Antibody contacts with the MTTase N-terminal domain

The antibody covered a lysine-rich helix, the loops near it and the edge of a neighbouring sheet on the MTTase N-terminal domain of tRNA-2-methylthio-N(6)-dimethylallyladenosine synthase from Campylobacter hominis. Every structure and outcome here was computed by a prediction model rather than measured.

Target sequence: KLLYLQTLGCAMNVRDSEHIVAELKDEYKLTDDISKADLILINTCSVREKPVHKLFSEIGAFNKVRKNGSKIGVCGCTASHLGEEIFNKAPFVDFVLGARNVSKISEAVKTPKF

Starting antibody Fv: VH: QVQLQESGAGLVKPSETLSLTCGVAGGSISAYIDSWIRQPPGKGLEWIGEISQTGKTNYNPSLKSRVTISVDTSKSQFSLKLSSVTAADTAVYYCARIEYEGGKLRDTDYWGQGTLVTVSS VL: DIQMTQSPSILSASVGDRVTITCRASQSDFILIAWYQQKPGKAPTLVIYDADKLQSGVPSRFSGTESGTEFTLTISSLQPDDFATYYCQQSYPDDSTFGQGTKLEIK

Modelled complex:
């Protein structure tokens, strides 16, 4: 399976993305082509208005171009901050995973609305 | 480089269906969205709708009941059908493609030259 | 549904002037903003994408900004080639809207 992973923000997000890749390595390989991905993740950490606005704009664009049957997940401390608001504004998102729960990525992928 | 060209009848009678095709030369390996935009003479741009490379469509809510956008990948073409036309549908019609470079939010776009379609009895 | 209000409708200016064109969105969520330049009889050409990123090949005198629901296009020192009509466009996950346009005329 193919994973598209976008990491935005500080060095902490880069570490979390590396952990996510490691947790998923037995099932997923990275791709730079979002239209072929089986799993699409955005990992971002900001509470400022502009980066949150950008998050919603980006996941909207991902939803436009993703292949049928793929999953979209949002992770990072922005995901921790917004929680259920992400599902309310973007119902097509499949799961949200807070920064401290990165080790649960394999479970989140398999759990609707995790 | 991607190149787009609109084609179709330039004159359509009221109540009939406007039908246009956009030919796409120069293939893309990136994700993309194809769209139709129109501009009545002397007026602004109006987005009609779009179709993704996977066939998902979105339409302008004010036109949605009359619009069909489709793709024919074997011919590298996408098309517009607008039913029940009136004089208000007279416009220059443009096709366009937006490419998402590596999945990022990058507007690398390509536009056709536009074609005038006149609705007249 | 997101409405875009673009101002001014007509802007008269001289070569060398600094000009600013504004678009205001009816809400702030999910707004991707692009700015287009259109000359008579031609298709629009992209100037700014993602609110503040300059498209390749566009002169650096063009810039874009955003603050809340307000988006601007600025031309720092007008050149003869810049007299055209400008449109903002918002892109939302399932919808898109152009501003009404600003005709930038030579004074």

HC and LC mark the antibody's heavy and light chains, and residues without either label belong to the target. Numbering is sequential along each chain, with no antibody scheme. A script made each candidate by changing the best design so far.

The first candidate combined HC Y100M and LC I31S. The tyrosine had rested against V65, and the isoleucine's backbone had hydrogen-bonded to S57. Predicted binding was stronger, and both changes were kept. The methionine reached A61 as well as V65, the serine preserved the backbone bond, and HC S52 and HC T54 gained contacts. A flexible nonpolar side chain may have suited this hydrophobic patch, although neither change was tested alone.

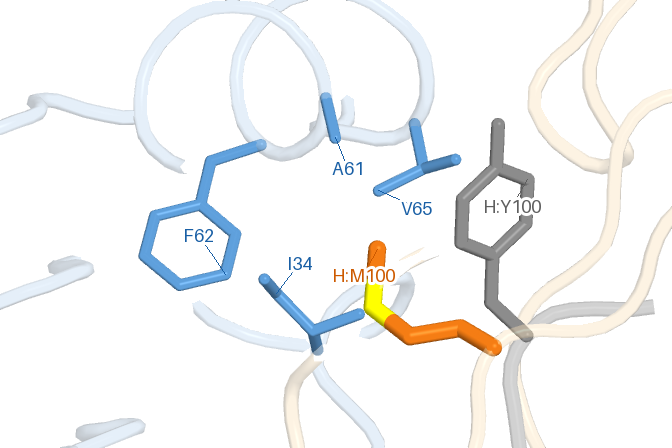
HC Y100M is shown near I34, A61, F62 and V65, with the old side chain gray, the new one orange and target residues blue. Each close-up shows one of several predicted models, with close polar atoms joined by dashes; a bond that most other predictions lack is treated as absent in the text.

Next came HC M100L, LC D29I and LC F30L. The methionine had touched A61 and V65, the aspartate had formed a salt bridge with K89, and the phenylalanine had lain against F56, K89 and A90. The candidate came out level in the prediction and was set aside. The leucines retained most of the packing, and new hydrogen bonds to S57 and V65 may have offset the lost salt bridge.

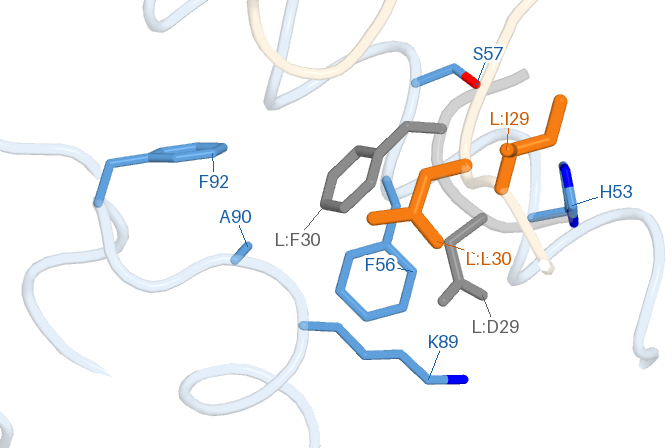
LC F30L and LC D29I are shown with H53, F56, S57 and K89.

LC P93A replaced a proline that touched G60 and F92 and bonded to K64 through its backbone. Predicted binding hardly moved, so proline stayed. Alanine held the backbone bond without the packing, suggesting that the ring's contacts added little.

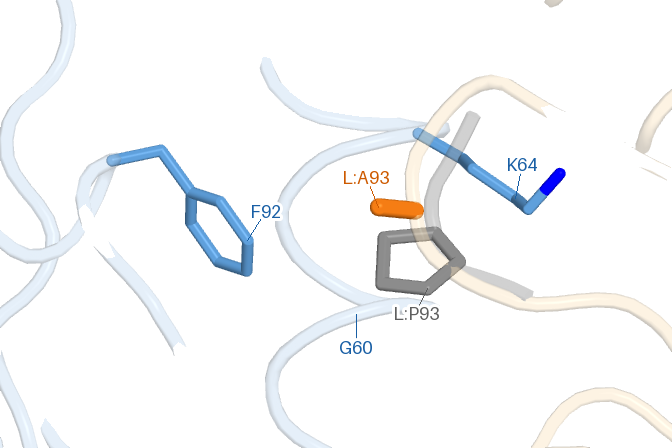
LC P93A is shown beside G60, K64 and F92.

LC F30L was then tried alone, removing the ring that met F56, K89 and A90. The prediction was essentially unchanged, and the change was dropped. Leucine still reached F56 and K89, so an aromatic ring appeared dispensable here.

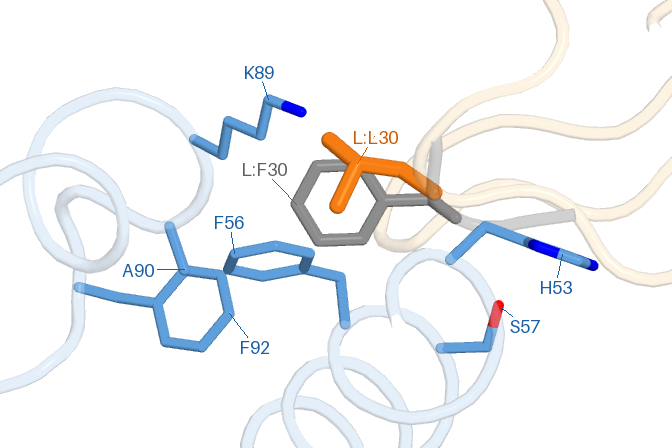
LC F30L is shown among F56, S57, K89 and A90.

HC G103H added a side chain where glycine had only grazed Y4, Q6 and F62. It came out neither ahead nor behind in the prediction and was not kept. Histidine settled against Q6, L8, E58 and F62 and hydrogen-bonded to E58, but HC K104 lost its salt bridge to that glutamate. One interaction may simply have replaced another.

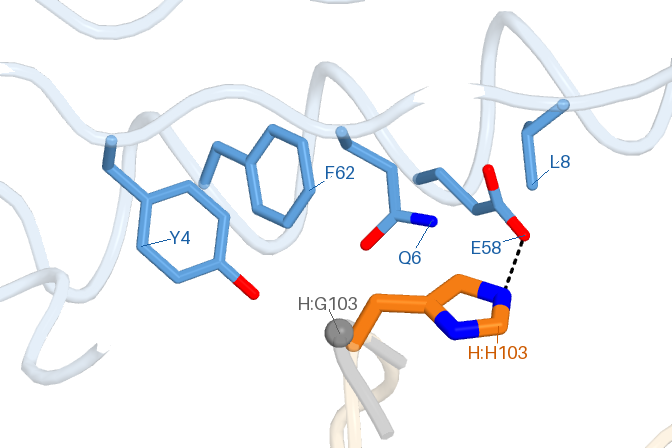
HC G103H is shown with Y4, Q6, L8, E58 and F62.

Another candidate carried HC Y32H, HC M100L and LC S28T. The tyrosine had brushed V65 and the serine H53, while the methionine had covered A61 and V65. Predicted binding was similar, and nothing was carried forward. Histidine and threonine remained peripheral, and leucine touched V65 alone. A new bond from HC Q53 to the V65 backbone perhaps balanced the contacts lost at HC T54.

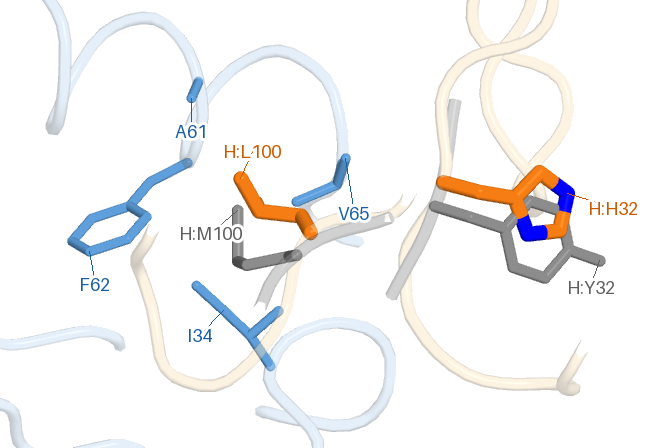
HC M100L and HC Y32H are shown near A61, F62 and V65.

HC K56I, HC K104E and LC F30L followed. HC K56 had leaned on K64 near the like charge of R66, HC K104 had paired with E58, and LC F30 had met F56, K89 and A90. Predicted binding was weaker, and the candidate was discarded. All the replacements made only faint contact. Since LC F30L alone had been neutral, the lysine changes were the likelier cause, particularly the negative charge placed near E58.

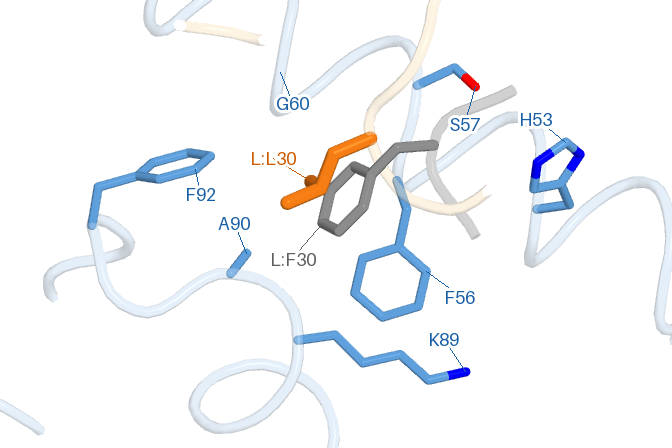
LC F30L is shown with F56, S57, G60, K89 and A90.

HC Y32D, HC S52D and LC S28T came together. HC S52 had hydrogen-bonded to the K64 backbone, whereas HC Y32 and LC S28 had skimmed V65 and H53, respectively. This candidate fell far behind in the prediction and was dropped. It could not be placed reliably on the target, so contacts offered no explanation. One possibility was the cost of burying an aspartate where a small neutral hydroxyl had been.

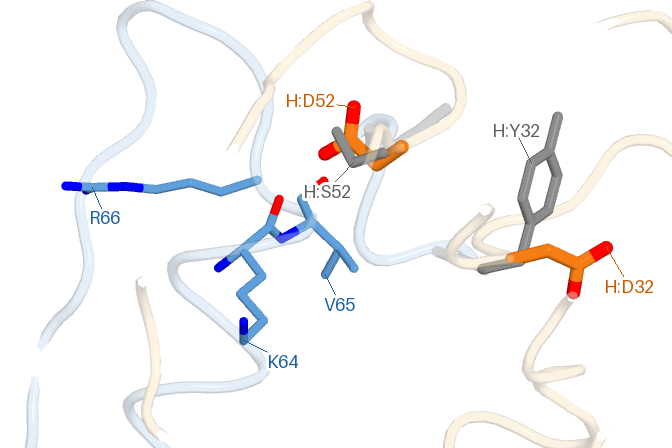
HC S52D and HC Y32D are shown near K64, V65 and R66, with the variant laid onto the earlier design's pose.

The next changes were HC I33Q, LC S31N and LC Y92Q. The isoleucine had pressed against K64 and V65, and the backbones of the serine and tyrosine had bonded to S57 and K64, respectively. Predicted binding weakened, so none was kept. LC Q92 preserved its bond, but HC Q33 and LC N31 made only glancing contact, and HC K104 let go of E58. Losing nonpolar packing at HC position 33 plausibly contributed.

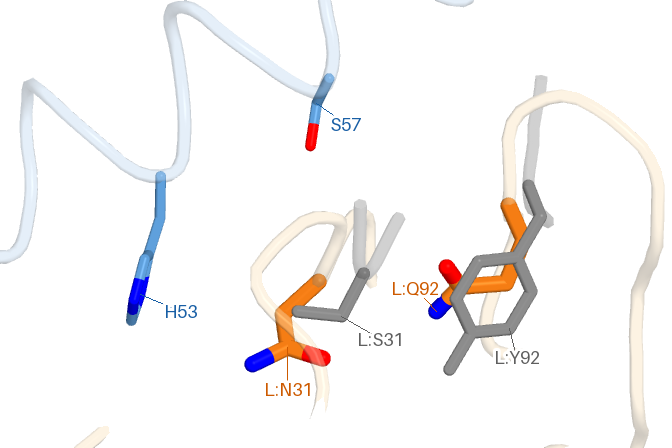
LC S31N and LC Y92Q are shown with H53 and S57.

HC E50R, HC T54Y and LC F30V were combined next. The glutamate had formed a salt bridge with K64, the threonine had touched S35, R66 and K67, and the phenylalanine had covered F56, K89 and A90. The prediction stayed about level, and the best design so far stood. Arginine still lay against K64 despite their like charges, tyrosine bonded to the S35 backbone, and valine found no lasting contact. Gains elsewhere, including a salt bridge from LC D52 to K50, may have compensated.

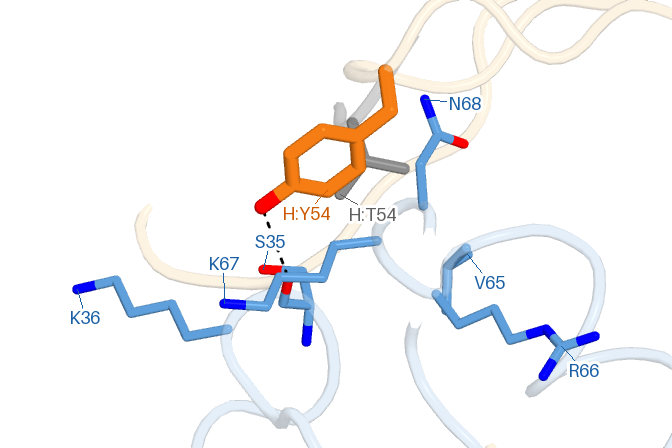
HC T54Y is shown beside S35, V65, R66 and K67.

HC A31V, LC Y92G and LC D94Y altered an alanine resting on V65, a tyrosine whose backbone bonded to K64, and an aspartate that scarcely reached K64. The candidate came out ahead in the prediction and became the best design so far. Valine touched I34 as well as V65, glycine kept the backbone bond, and the new tyrosine lay against F92. Broader hydrophobic coverage was a likely reason, though no single change could be credited.

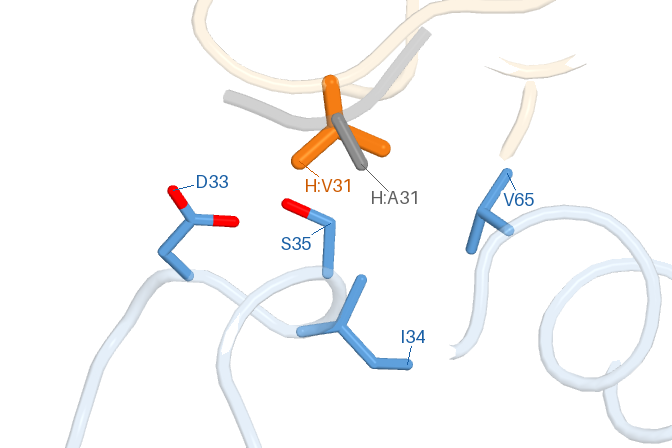
HC A31V is shown with D33, I34, S35 and V65.

HC Q53N shortened a side chain that touched and hydrogen-bonded to S35. Predicted binding grew stronger, and the change was carried forward. Asparagine retained the bond, while HC S30 gained a hydrogen bond to D33, HC T54 met V65, and the HC G103 backbone bonded to Y4. The shorter amide may have let the heavy-chain loops sit closer.

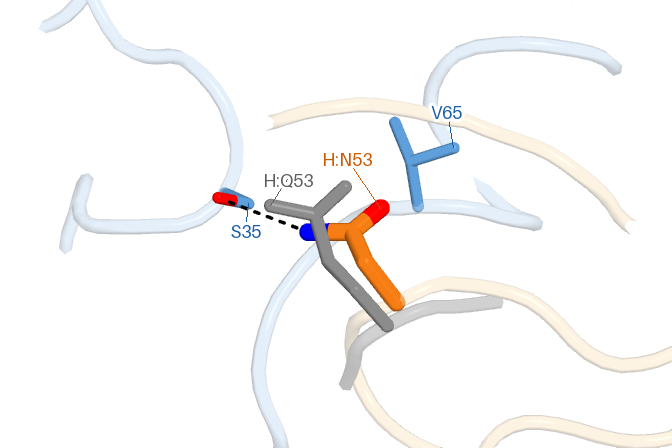
HC Q53N is shown near S35 and V65.

LC S28L, LC D29S and LC G92D replaced a serine at the fringe of H53, the aspartate paired with K89, and the glycine bonded to K64. With predicted binding about the same, they were set aside. Leucine made no steady contact and the K89 salt bridge disappeared, again suggesting that this pairing was optional. LC D92 kept the backbone bond, as every residue tried there had.

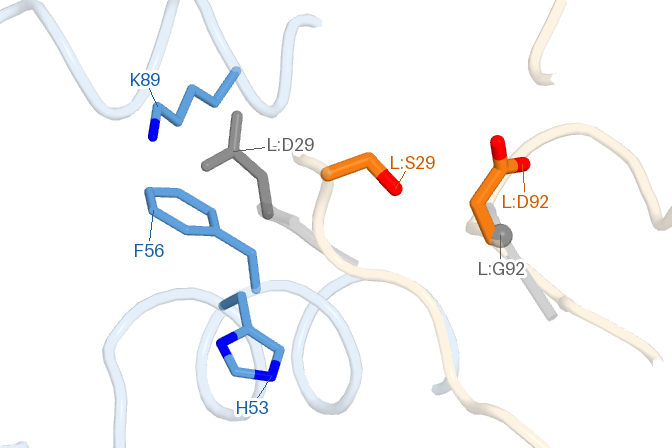
LC D29S and LC G92D are shown with H53, F56 and K89.

LC S28N, LC D29Q and LC P93W revisited that serine and aspartate, along with the proline resting on F92. The prediction showed no clear difference, and the changes were not adopted. Tryptophan spread across F56, G60, K89, A90 and F92 and bonded to the F56 backbone. However, the new amides made little contact, the K89 salt bridge was gone and LC Y94 left F92, which may have cancelled the gain.

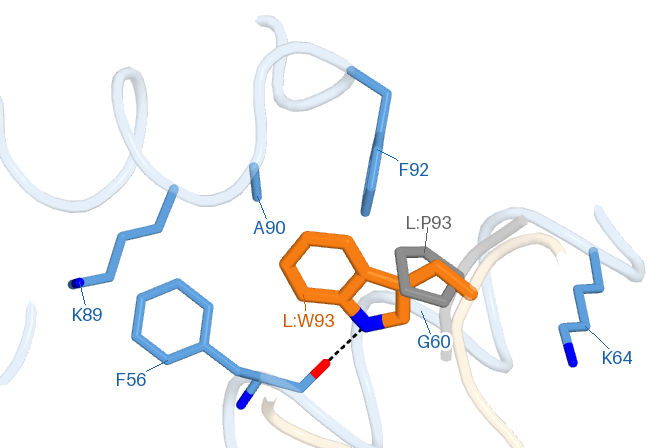
LC P93W is shown among F56, G60, K89, A90 and F92.

HC T54W was paired with LC D29H. The threonine had fitted against S35, V65, R66 and K67, bonding to the backbones of V65 and R66, and the aspartate had paired with K89. Predicted binding was far weaker, and both changes were discarded. Tryptophan bonded to the S35 backbone but gave up V65 and R66, HC N53 lost its S35 bond, and histidine had no stable partner. Other replacements of LC D29 had been tolerated, so the tryptophan was the likelier cause. Bulk alone was an incomplete explanation, because HC T54Y had been accommodated in an earlier combination.

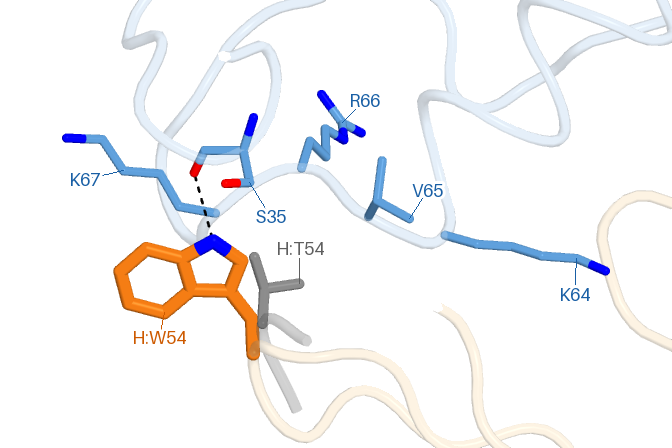
HC T54W is shown beside S35, V65, R66 and K67.

HC S52T, HC G103Y and LC D29N came next. The serine had touched V65 and bonded to the K64 backbone, the glycine had bonded to Y4, and the aspartate had paired with K89. The candidate came out behind in the prediction and was dropped. Tyrosine met Q6, E58 and F62 without the Y4 bond, and asparagine bonded to the K89 backbone. HC T52 made only slight contact and HC T54 lost its bonds to the target backbone, suggesting that their loop had been unseated.

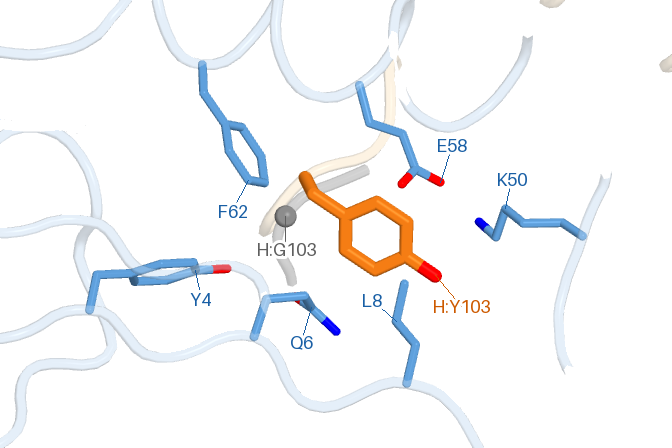
HC G103Y is shown with Y4, Q6, E58 and F62.

HC E50V and LC D29Y removed the acids that formed salt bridges with K64 and K89, respectively. Predicted binding was weaker, so neither was kept. Tyrosine still rested on K89, but valine had no lasting contact. Because arginine at HC position 50 had kept touching K64 in a level candidate, losing that contact altogether may have mattered more than losing the charge.

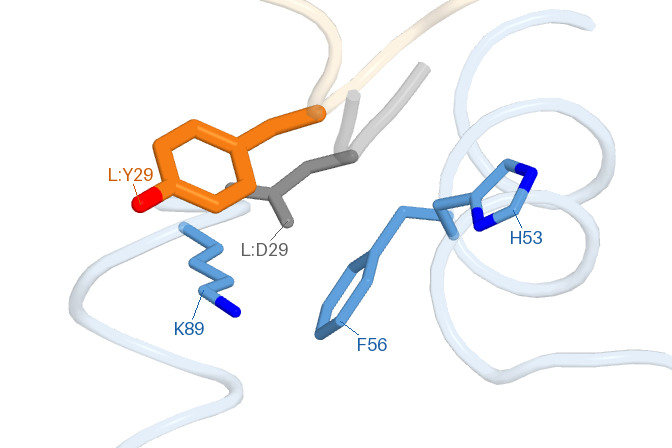
LC D29Y is shown near H53, F56 and K89.

The best design overall carried HC A31V, HC Q53N, HC Y100M, LC I31S, LC Y92G and LC D94Y. Its predicted binding was far stronger than that of the starting antibody, and its interface was modelled with confidence.

Final sequence: VH: QVQLQESGAGLVKPSETLSLTCGVAGGSISVYIDSWIRQPPGKGLEWIGEISNTGKTNYNPSLKSRVTISVDTSKSQFSLKLSSVTAADTAVYYCARIEMEGGKLRDTDYWGQGTLVTVSS VL: DIQMTQSPSILSASVGDRVTITCRASQSDFSLIAWYQQKPGKAPTLVIYDADKLQSGVPSRFSGTESGTEFTLTISSLQPDDFATYYCQQSGPYDSTFGQGTKLEIK

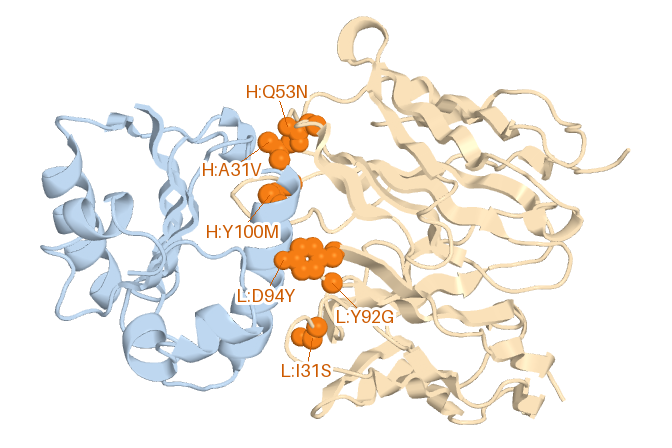
The whole final complex is shown with the target pale blue, the antibody pale orange and the side chains that differ from the start as orange spheres.

The predictions favored a binder centred on K64 and V65. They preferred nonpolar side chains at HC positions 31, 33 and 100 over the patch formed by I34, A61, F62 and V65. Beside these, compact polar residues, HC S52, HC N53 and HC T54, supplied hydrogen bonds to S35 and the backbone from K64 to R66. HC E50 reached K64, HC K104 paired with E58, and LC D50, which was never varied, paired with K54. The light chain also offered backbone bonds from positions 31 and 92, both small in the best design, and hydrophobic cover for F56 and F92 from positions 30, 93 and 94. LC positions 28 and 29 appeared more forgiving.

The predictions disfavored candidates with aspartate or threonine at HC 52, tryptophan at HC 54, glutamine at HC 33, valine at HC 50 or glutamate at HC 104, although each came with other changes and remained only a suspect. Large rings that added contacts at the expense of existing ones brought no predicted gain.